Client: A glutamate sits beside a hydrophobic patch on the helices of my target, a GNAT family N-acetyltransferase from Oceanobacillus. What does an antibody Fv need to bind there?

Target sequence: MKVMPVKHATYEQLDDFLTRNDRIDKPLLFDKGFVVEIGGRIEASFILDELDSGGYWLKQLYITQSHAAKLPVLLETILQIARKQEAKIVYVHSHQPVVDILLESLDFQQEKNKQNIPEKSVTSGCWWSYHVS

Starting Fv: VH: EVKLVESEGGLVQPGSSMKFSCTASGFIISNQRMAWVRQVPGKGLEWVANIRRGGGTTDYLDSLKSRFIISRDNAKNILYLQMSSLKSEDTATYYCARLTIAKGFTYWGQGTTLTVSS VL: DIVMTQSQKFMSTSVGDRVSVTCKASQNFFNFIAWYQQKPGQSPKALIYSADERYSGVPDRFTGSGSGTDFTLTINNVQSEDLAYFCQQFYNGKTTFGGGTKLEIK

Predicted structure:
């Protein structure tokens, strides 16, 4: 599993991935995104969106169905990248109970105080945070 | 280098208490999930307890929850296992270990042996 | 709780053989499957995580495979030694190991 900024991927790798996954928001991915190579092919993407005061919002985390079982390792790897970028905290938003269980298992904490969340206009689902330091 | 060293084991009588320590070096113990795993001679591995990073949330094997306590001293970088009301079936080698949920038990101590016998 | 079953406790084999050690989980929950090797008198050593990922320094003769509830550790070119292999799963704050499989080398 190899994680790299989108700008470090070849055009061929990106074209292959985006052609197979047409729901991805390309402008934000190309601006702030990362791609994940598994077995020589890009199979996942995500965005680490920097917030004020050293927090990050993990957005648009996508993994192909054939590699969905790699999601826990990918999440731990993303947290290591955030730590290297000197993040204080990483936020994740979830609409799915199975993802909530996964996040809790990976030592994320559910944010119940709406004053602490990155985007207050998001009113459904659950917010989770991980204190990196 | 990451290193985990368990305290010396012992022979105790049933009903006794014992406390193992595990000295960690090469990393900050409070930043990691830590665990105790035991192995009865000639048998398989049995997870005993873990302590989560940060605030010290603990999880236990259900059958041991009332008698065993995992804890840590962050200032000394030491993990503990307090065992009370010991029984002969607690006779085992006890391993201190560091883990992540996705990658499992990456680092293990050398093990320390508890014998509970009359 | 997830129960991890290694149905074969002992397997006879010879140096240079290819052996497959199996592990069955009682339910499917993300591939939190790891494999460990243990030599007599030593602590376990991590081999495989996430069902098919090798830890750094683990030789490529060790291969993990499987998904869902059925997992396999394949050992090519078996080396001389009595060795035990354990699978492990994590679920809901708890760890469960398989009962172990010991290779008997002839």
């Amino acid at each position: 599993m190899k994680v790299m900024p989108v700008k470090h991927a070849t055009y061929e790798q990106l074209d292959d991935f985006l052609t197979r996954n047409d729901r991805i928001d390309k402008p934000l991915l190309f601006d702030k995104g990362f791609v994940v190579e598994i077995g020589g092919r890009i199979e996942a993407s995500f965005i680490l969106d920097e917030l004020d005061s050293g927090g990050y919002w993990l957005k648009q985390l996508y993994i192909t169905q054939s590699h969905a079982a790699k999601l826990p390792v990918l999440l731990e790897t993303i947290l290591q990248i955030a730590r290297k970028q000197e993040a204080k905290i990483v936020y994740v938003h979830s609409h799915q109970p199975v993802v909530d269980i996964l996040l809790e298992s990976l030592d994320f904490q559910q944010e119940k105080n709406k004053q602490n969340i990155p985007e207050k206009s998001v009113t459904s689902g659950c917010w989770w945070s991980y204190h990196v330091s | 280098e990451v290193k985990l060293v368990e305290s010396e084991g012992g022979l105790v009588q049933p009903g006794s208490s014992m406390k193992f320590s595990c000295t960690a070096s090469g990393f900050i113990i409070s930043n990691q999930r830590m665990a105790w795993v035991r192995q009865v001679p000639g048998k398989g591995l049995e997870w005993v307890a873990n302590i989560r990073r940060g605030g010290g949330t603990t999880d236990y094997l259900d059958s041991l929850k009332s008698r065993f306590i995992i804890s840590r001293d962050n200032a000394k970088n030491i993990l503990y296992l307090q065992m009370s009301s010991l029984k002969s079936e607690d006779t085992a080698t006890y391993y201190c270990a560091r883990l992540t949920i996705a990658k499992g038990f990456t680092y293990w101590g050398q093990g320390t042996t508890l014998t509970v016998s009359s | 709780d997830i129960v991890m079953t290694q149905s074969q406790k002992f397997m006879s084999t010879s140096v240079g053989d290819r052996v497959s050690v199996t592990c069955k989980a009682s339910q499917n929950f993300f591939n939190f499957i790891a494999w460990y090797q243990q030599k007599p008198g030593q602590s376990p050593k991590a081999l495989i995580y996430s069902a098919d990922e090798r830890y750094s320094g683990v030789p490529d003769r060790f291969t993990g495979s499987g998904s869902g509830t059925d997992f396999t550790l394949t050992i090519n070119n078996v080396q001389s030694e009595d060795l035990a292999y354990f699978c492990q799963q994590f679920y809901n704050g708890k760890t469960t190991f398989g009962g172990g499989t010991k290779l008997e080398i002839k």

Consultant: That is Glu76, and the patch includes Pro72, Val73, Leu102 and Leu106. Target residues have no prefix, while H: and L: mark the binder's heavy and light chains, each numbered sequentially. All structures and binding outcomes here are computed, not measured.

Client: In CDR-H3, H:Ala102 rests against Pro72, Val73 and Glu76, and its backbone hydrogen-bonds to Glu76. Is H:Ala102Gly likely to make the binder stickier?

Consultant: No, likely less sticky. No reliable pose emerges, but removing the methyl group probably costs packing and loosens the loop.

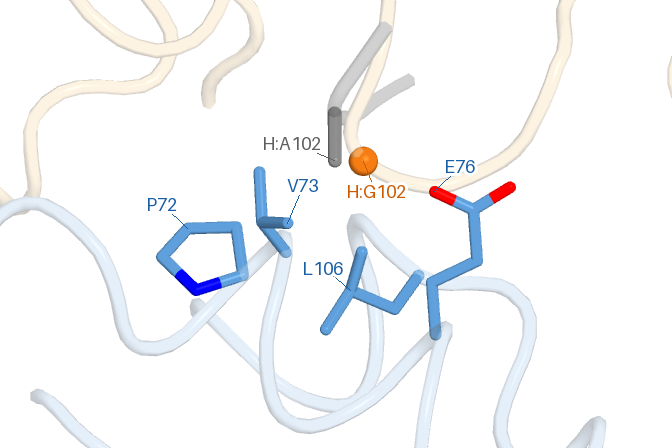
H:Ala102Gly beside Pro72, Val73, Glu76 and Leu106, with the old side chain gray, the new one orange and target residues blue. These views use one predicted model apiece and draw its polar contacts as dashes; the discussion ignores those that don't recur across predictions.

Client: H:Lys103 only grazes Glu76 and Gln80. Is the H:Lys103His variant worse at binding than the reference, our best design so far?

Consultant: No, it is predicted to be equivalent, and is not kept. Histidine packs against Val73 and Glu76 and hydrogen-bonds to the latter. Meanwhile CDR-L1 loses contact with Ile101 and Val98, which may cancel the gain.

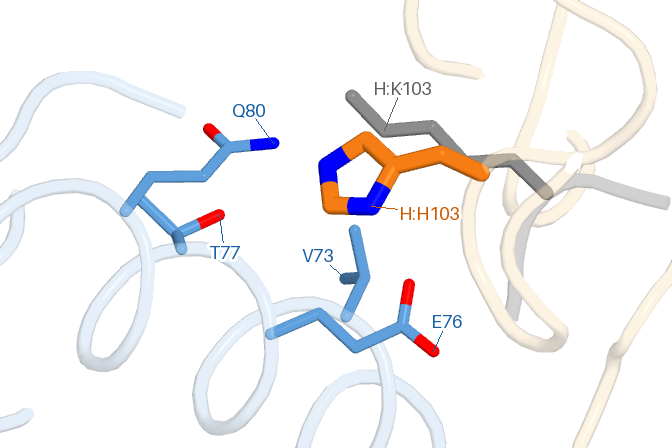
H:Lys103His near Val73, Glu76, Thr77 and Gln80.

Client: H:Arg33 in CDR-H1 forms a salt bridge with Asp107. Does H:Arg33Tyr gain or lose affinity?

Consultant: It loses predicted affinity. The pose is uncertain, though a neutral tyrosine presumably cannot replace the charge pairing.

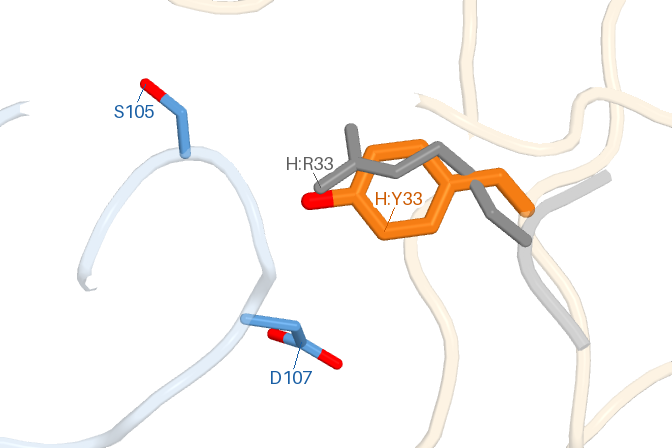
H:Arg33Tyr near Ser105 and Asp107.

Client: H:Thr100 hydrogen-bonds to Glu76, and L:Phe32 in CDR-L1 lies against Pro72 and Leu102. Changing both along with that arginine, will H:Arg33Gly + H:Thr100Trp + L:Phe32Trp engage the target more strongly?

Consultant: No, less strongly in the prediction, with no dependable pose. The missing charge or either bulky tryptophan could be responsible; this variant cannot separate them.

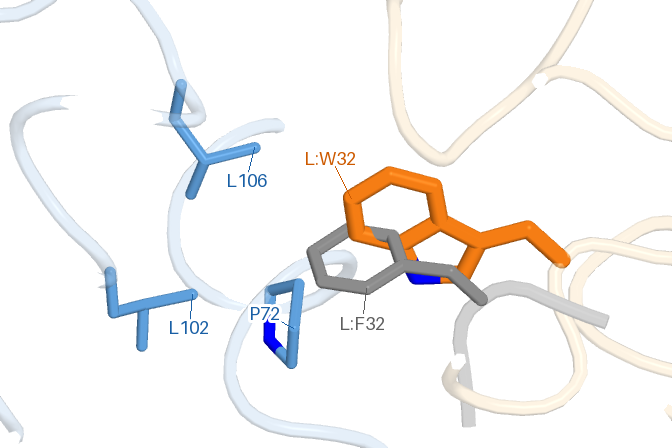
The L:Phe32Trp edit near Pro72, Leu102 and Leu106.

Client: The framework residue L:Tyr49 leans on Val73. Does L:Tyr49Leu retain, exceed or fall short of the reference's binding?

Consultant: It is predicted to fall far short. With no trustworthy pose, I can only infer that leucine lacks the ring's reach and flat face for covering Val73.

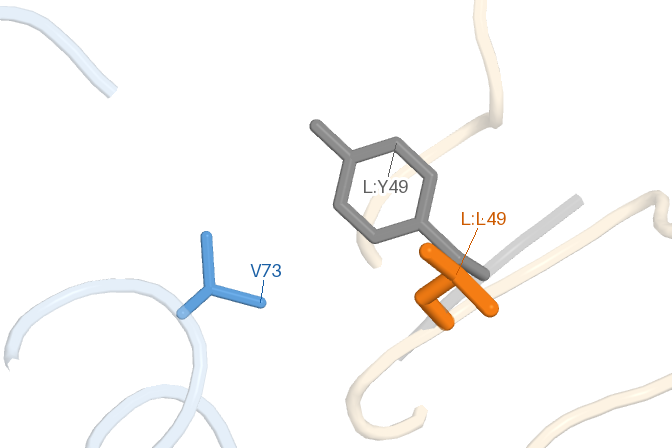
L:Tyr49Leu beside Val73.

Client: H:Ile101 in CDR-H3 touches Leu106 and makes a backbone hydrogen bond to Glu76. Does H:Ile101Leu sacrifice binding strength?

Consultant: No, predicted strength improves, and this becomes the reference. Leucine packs against Ser105 instead, and L:Phe29 takes over the Val98 contact from L:Phe30. Moving the side chain's branch outward may ease the fit, though the contacts don't clearly explain the gain.

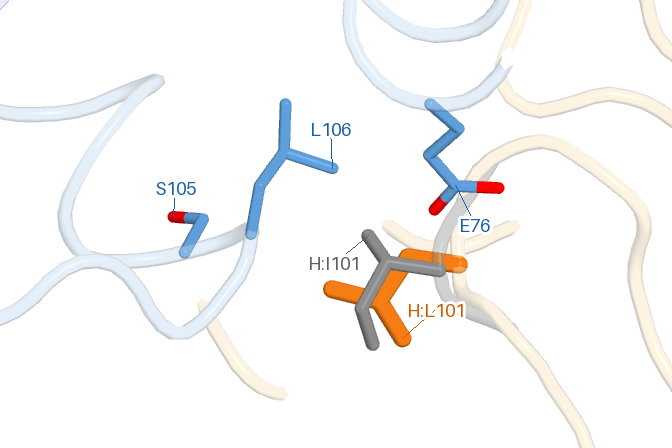
H:Ile101Leu near Glu76, Ser105 and Leu106.

Client: L:Phe32 now touches Pro72, Leu102 and Leu106. Is L:Phe32Trp alone likely to make the binder stickier?

Consultant: No, likely less sticky. Tryptophan keeps those partners and adds Ser105, but H:Leu101 shifts from Ser105 to Glu76 and Leu106, and H:Thr100 lets go of Glu76. The larger ring seems to crowd CDR-H3.

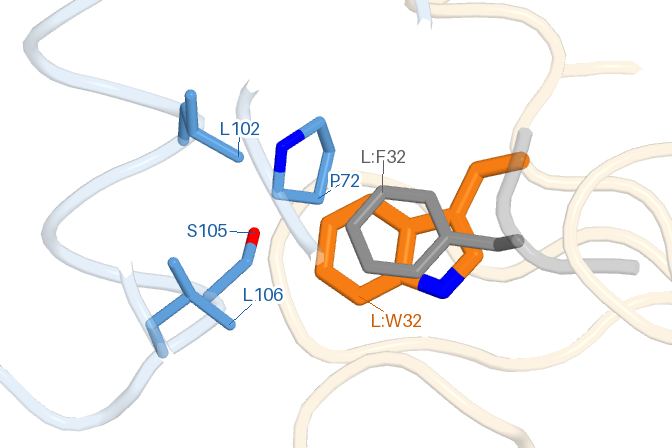
L:Phe32Trp near Pro72, Leu102, Ser105 and Leu106.

Client: H:Arg52 in CDR-H2 only brushes Glu104 and Asp107. Is the H:Arg52His variant worse at binding?

Consultant: Yes, it is predicted to be far worse, and its placement is unresolved. A long, positive side chain probably attracts those acids even without close contact, which the shorter, mostly neutral histidine would do poorly.

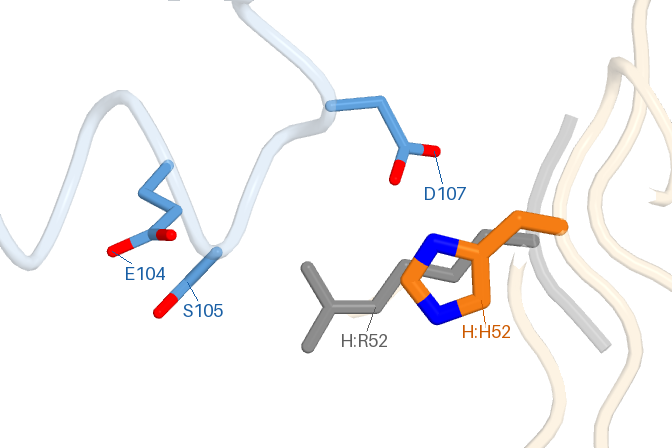
H:Arg52His near Glu104, Ser105 and Asp107.

Client: L:Glu53 in CDR-L2 has a salt bridge to Lys70. Explain whether L:Glu53Trp gains or loses affinity.

Consultant: It loses a great deal of predicted affinity. There is no reliable structure to inspect, but replacing a charge partner with a bulky neutral ring is the likely cause.

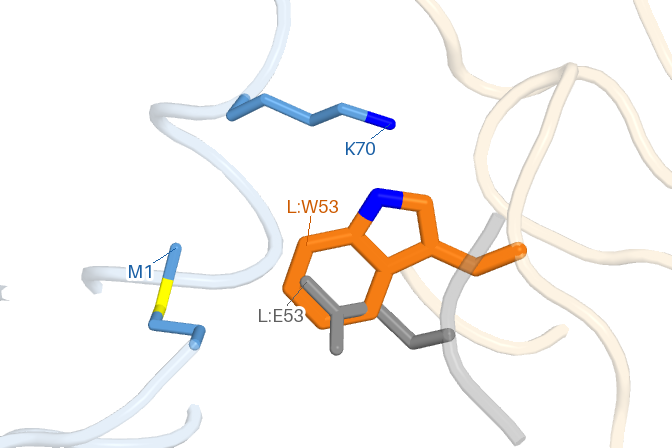
L:Glu53Trp near Met1 and Lys70.

Client: H:Lys103 now skims Val73 and Glu76, L:Phe32 still touches Pro72, Leu102 and Leu106, and L:Asn92 in CDR-L3 has no stable partner. Will H:Lys103Arg + L:Phe32Leu + L:Asn92Arg let the binder engage more strongly?

Consultant: Yes, far more strongly by prediction, and all three enter the reference. H:Arg103 forms a salt bridge with Glu76 and a hydrogen bond to Thr77, L:Leu32 touches only Pro72, and L:Arg92 lies against Ile101. Elsewhere, L:Ser50 gains a hydrogen bond to Lys70 and H:Leu101 reaches Leu106. Arginine's broad charged tip plausibly suits Glu76 and Thr77, but no single edit can be credited.

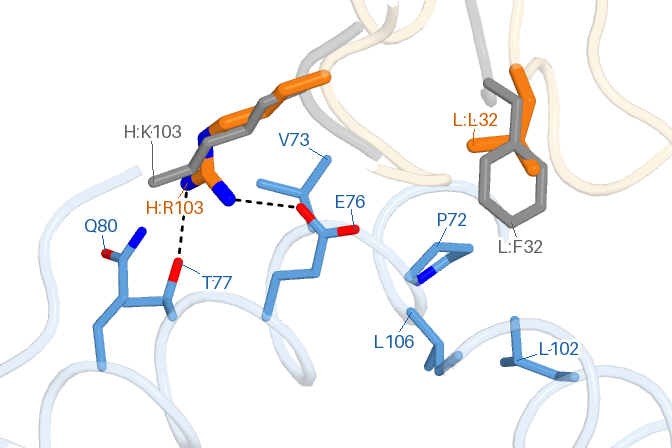
H:Lys103Arg + L:Phe32Leu among Pro72, Glu76, Thr77, Leu102 and neighbouring target residues.

Client: H:Ala102 still nestles against Pro72, Val73 and Glu76. Does H:Ala102Leu retain, exceed or fall short of the reference's binding?

Consultant: Its computed binding falls far short. Leucine touches Val73 and Glu76 but loses Pro72, and the hydrogen bonds to Glu76 from this residue, H:Thr100 and H:Leu101 all disappear. The space appears too tight, so extra bulk displaces the loop.

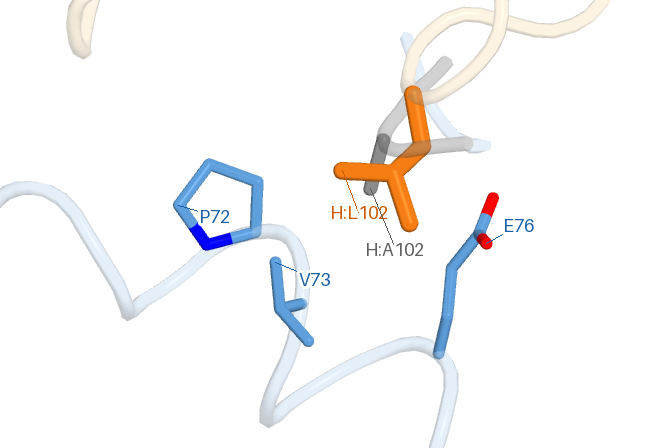
H:Ala102Leu beside Pro72, Val73 and Glu76.

Client: H:Thr100 hydrogen-bonds to Glu76 in the reference. Does H:Thr100Gly sacrifice binding strength?

Consultant: No, predicted strength is preserved, though threonine stays in the reference. Glycine hardly reaches Glu76, and H:Leu101 trades its backbone hydrogen bond there for packing. New packing by H:Arg33 on Asp107 and H:Arg52 on Glu104 may compensate, so the threonine's bond seems dispensable.

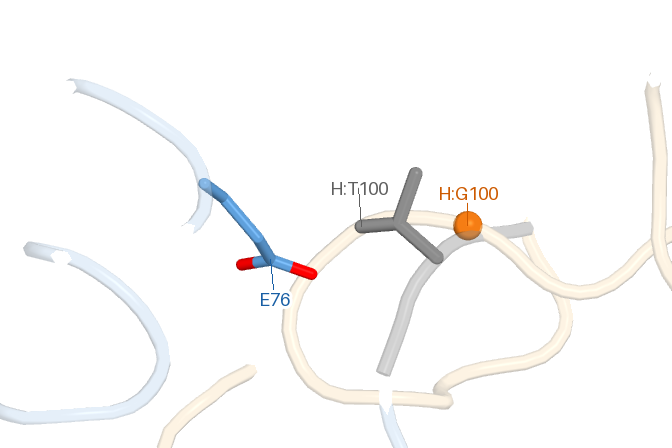
H:Thr100Gly beside Glu76.

Client: L:Phe90 in CDR-L3 makes only glancing contact with Ser105. Is L:Phe90Ser likely to make the binder stickier?

Consultant: Yes, likely stickier, and it joins the reference. Serine has no lasting target contact, but H:Arg52 gains a salt bridge with Asp107. The benefit looks indirect: removing the ring may let neighbouring loops settle closer.

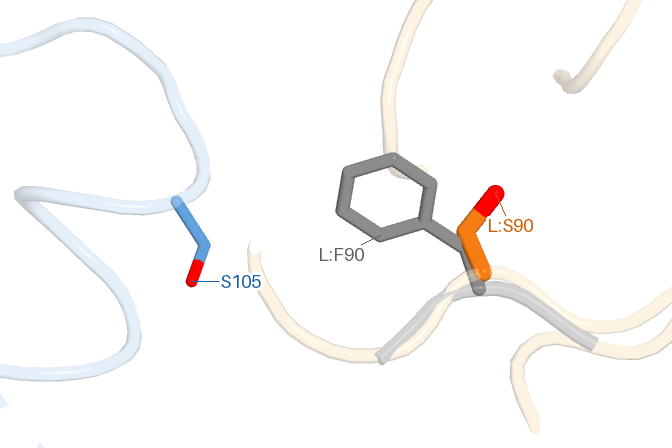
L:Phe90Ser near Ser105.

Client: H:Arg33 pairs with Asp107 and hydrogen-bonds to the Ser105 backbone, L:Glu53 pairs with Lys70, and L:Gly93 has no regular partner. Is H:Arg33Lys + L:Glu53Asp + L:Gly93Arg worse at binding?

Consultant: No, it is modelled as equivalent, and the reference stands. Both salt bridges survive, the Ser105 bond goes, and L:Arg93 just grazes Glu104. Charge may matter more than exact shape at the first two positions, although combined edits could mask one another.

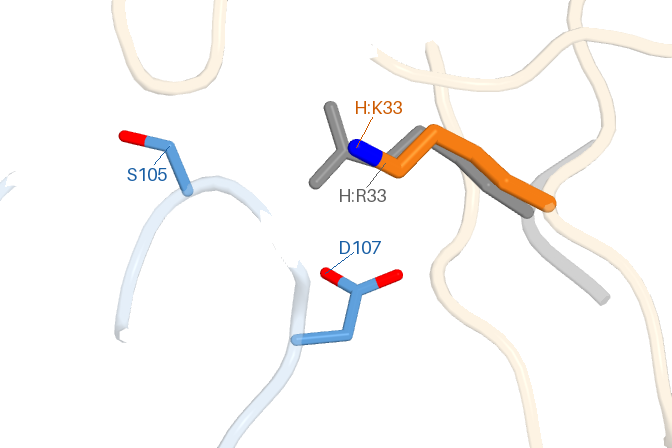
The H:Arg33Lys edit near Ser105 and Asp107.

Client: Back at H:Ala102, with its packing and backbone bond to Glu76, explain whether H:Ala102Asp gains or loses affinity.

Consultant: Its expected affinity drops sharply. Aspartate still touches Pro72, Val73 and Glu76, but puts a negative charge beside the glutamate and loses the backbone bond. H:Thr100 also parts from Glu76, and the H:Arg52 salt bridge to Asp107 breaks. Repulsion in a confined space is the likely reason.

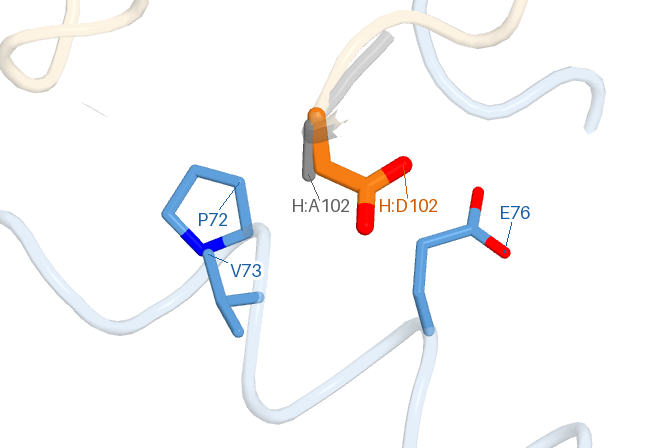
H:Ala102Asp beside Pro72, Val73 and Glu76.

Client: H:Asn31 in CDR-H1 makes no consistent contact. Will H:Asn31His let the binder engage more strongly?

Consultant: No, about as strongly in the prediction, so asparagine stays. Histidine reaches Ser133, the target's last residue, where a contact is probably too peripheral to matter.

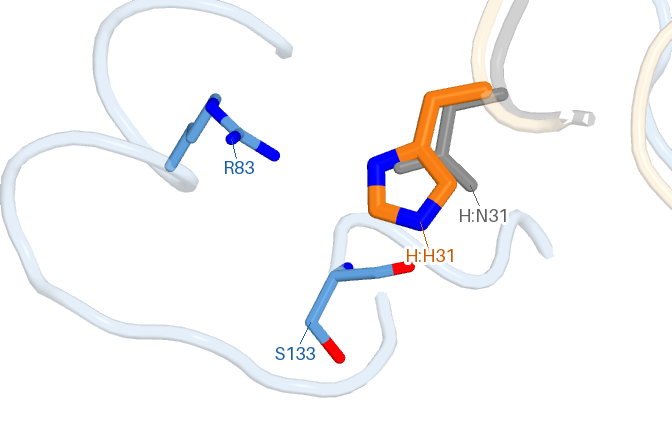
H:Asn31His near Arg83 and Ser133.

Client: Which design comes out best overall?

Consultant: The one carrying H:Ile101Leu + H:Lys103Arg + L:Phe32Leu + L:Phe90Ser + L:Asn92Arg. It is predicted to bind far better than the start, with a confidently modelled interface.

Final Fv: VH: EVKLVESEGGLVQPGSSMKFSCTASGFIISNQRMAWVRQVPGKGLEWVANIRRGGGTTDYLDSLKSRFIISRDNAKNILYLQMSSLKSEDTATYYCARLTLARGFTYWGQGTTLTVSS VL: DIVMTQSQKFMSTSVGDRVSVTCKASQNFFNLIAWYQQKPGQSPKALIYSADERYSGVPDRFTGSGSGTDFTLTINNVQSEDLAYFCQQSYRGKTTFGGGTKLEIK

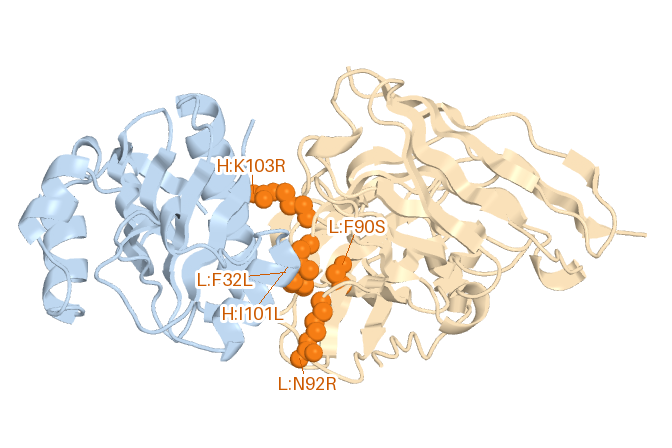
The final complex, with the target pale blue, the binder pale orange and side chains that differ from the start as orange spheres.

Client: So what does this target want from a binder?

Consultant: The predictions favor a close-fitting CDR-H3 around Glu76. That means leucine at H:101 against Ser105 and Leu106, and alanine at H:102, where glycine appears too small, leucine too large and aspartate repelled. Arginine at H:103 adds a salt bridge, though its support comes jointly with L:Leu32 and L:Arg92.

On either side, they favor complementary charge: positive residues at H:33 and H:52 facing Asp107 and Glu104, and acids at L:52 and L:53 facing Lys70. The hydrophobic patch takes aromatic cover from L:Tyr49, L:Phe29 and L:Phe30, while H:Arg53 holds Tyr130 and the His131 backbone. The roles of those last three and L:Asp52 rest on modelled contacts alone.

They also favor a small serine at L:90, and disfavor tryptophan at L:32, leucine at L:49 and removing the charges at H:33, H:52 or L:53. Avoid adding bulk merely to touch more of the target, especially where it would shift CDR-H3 off Glu76.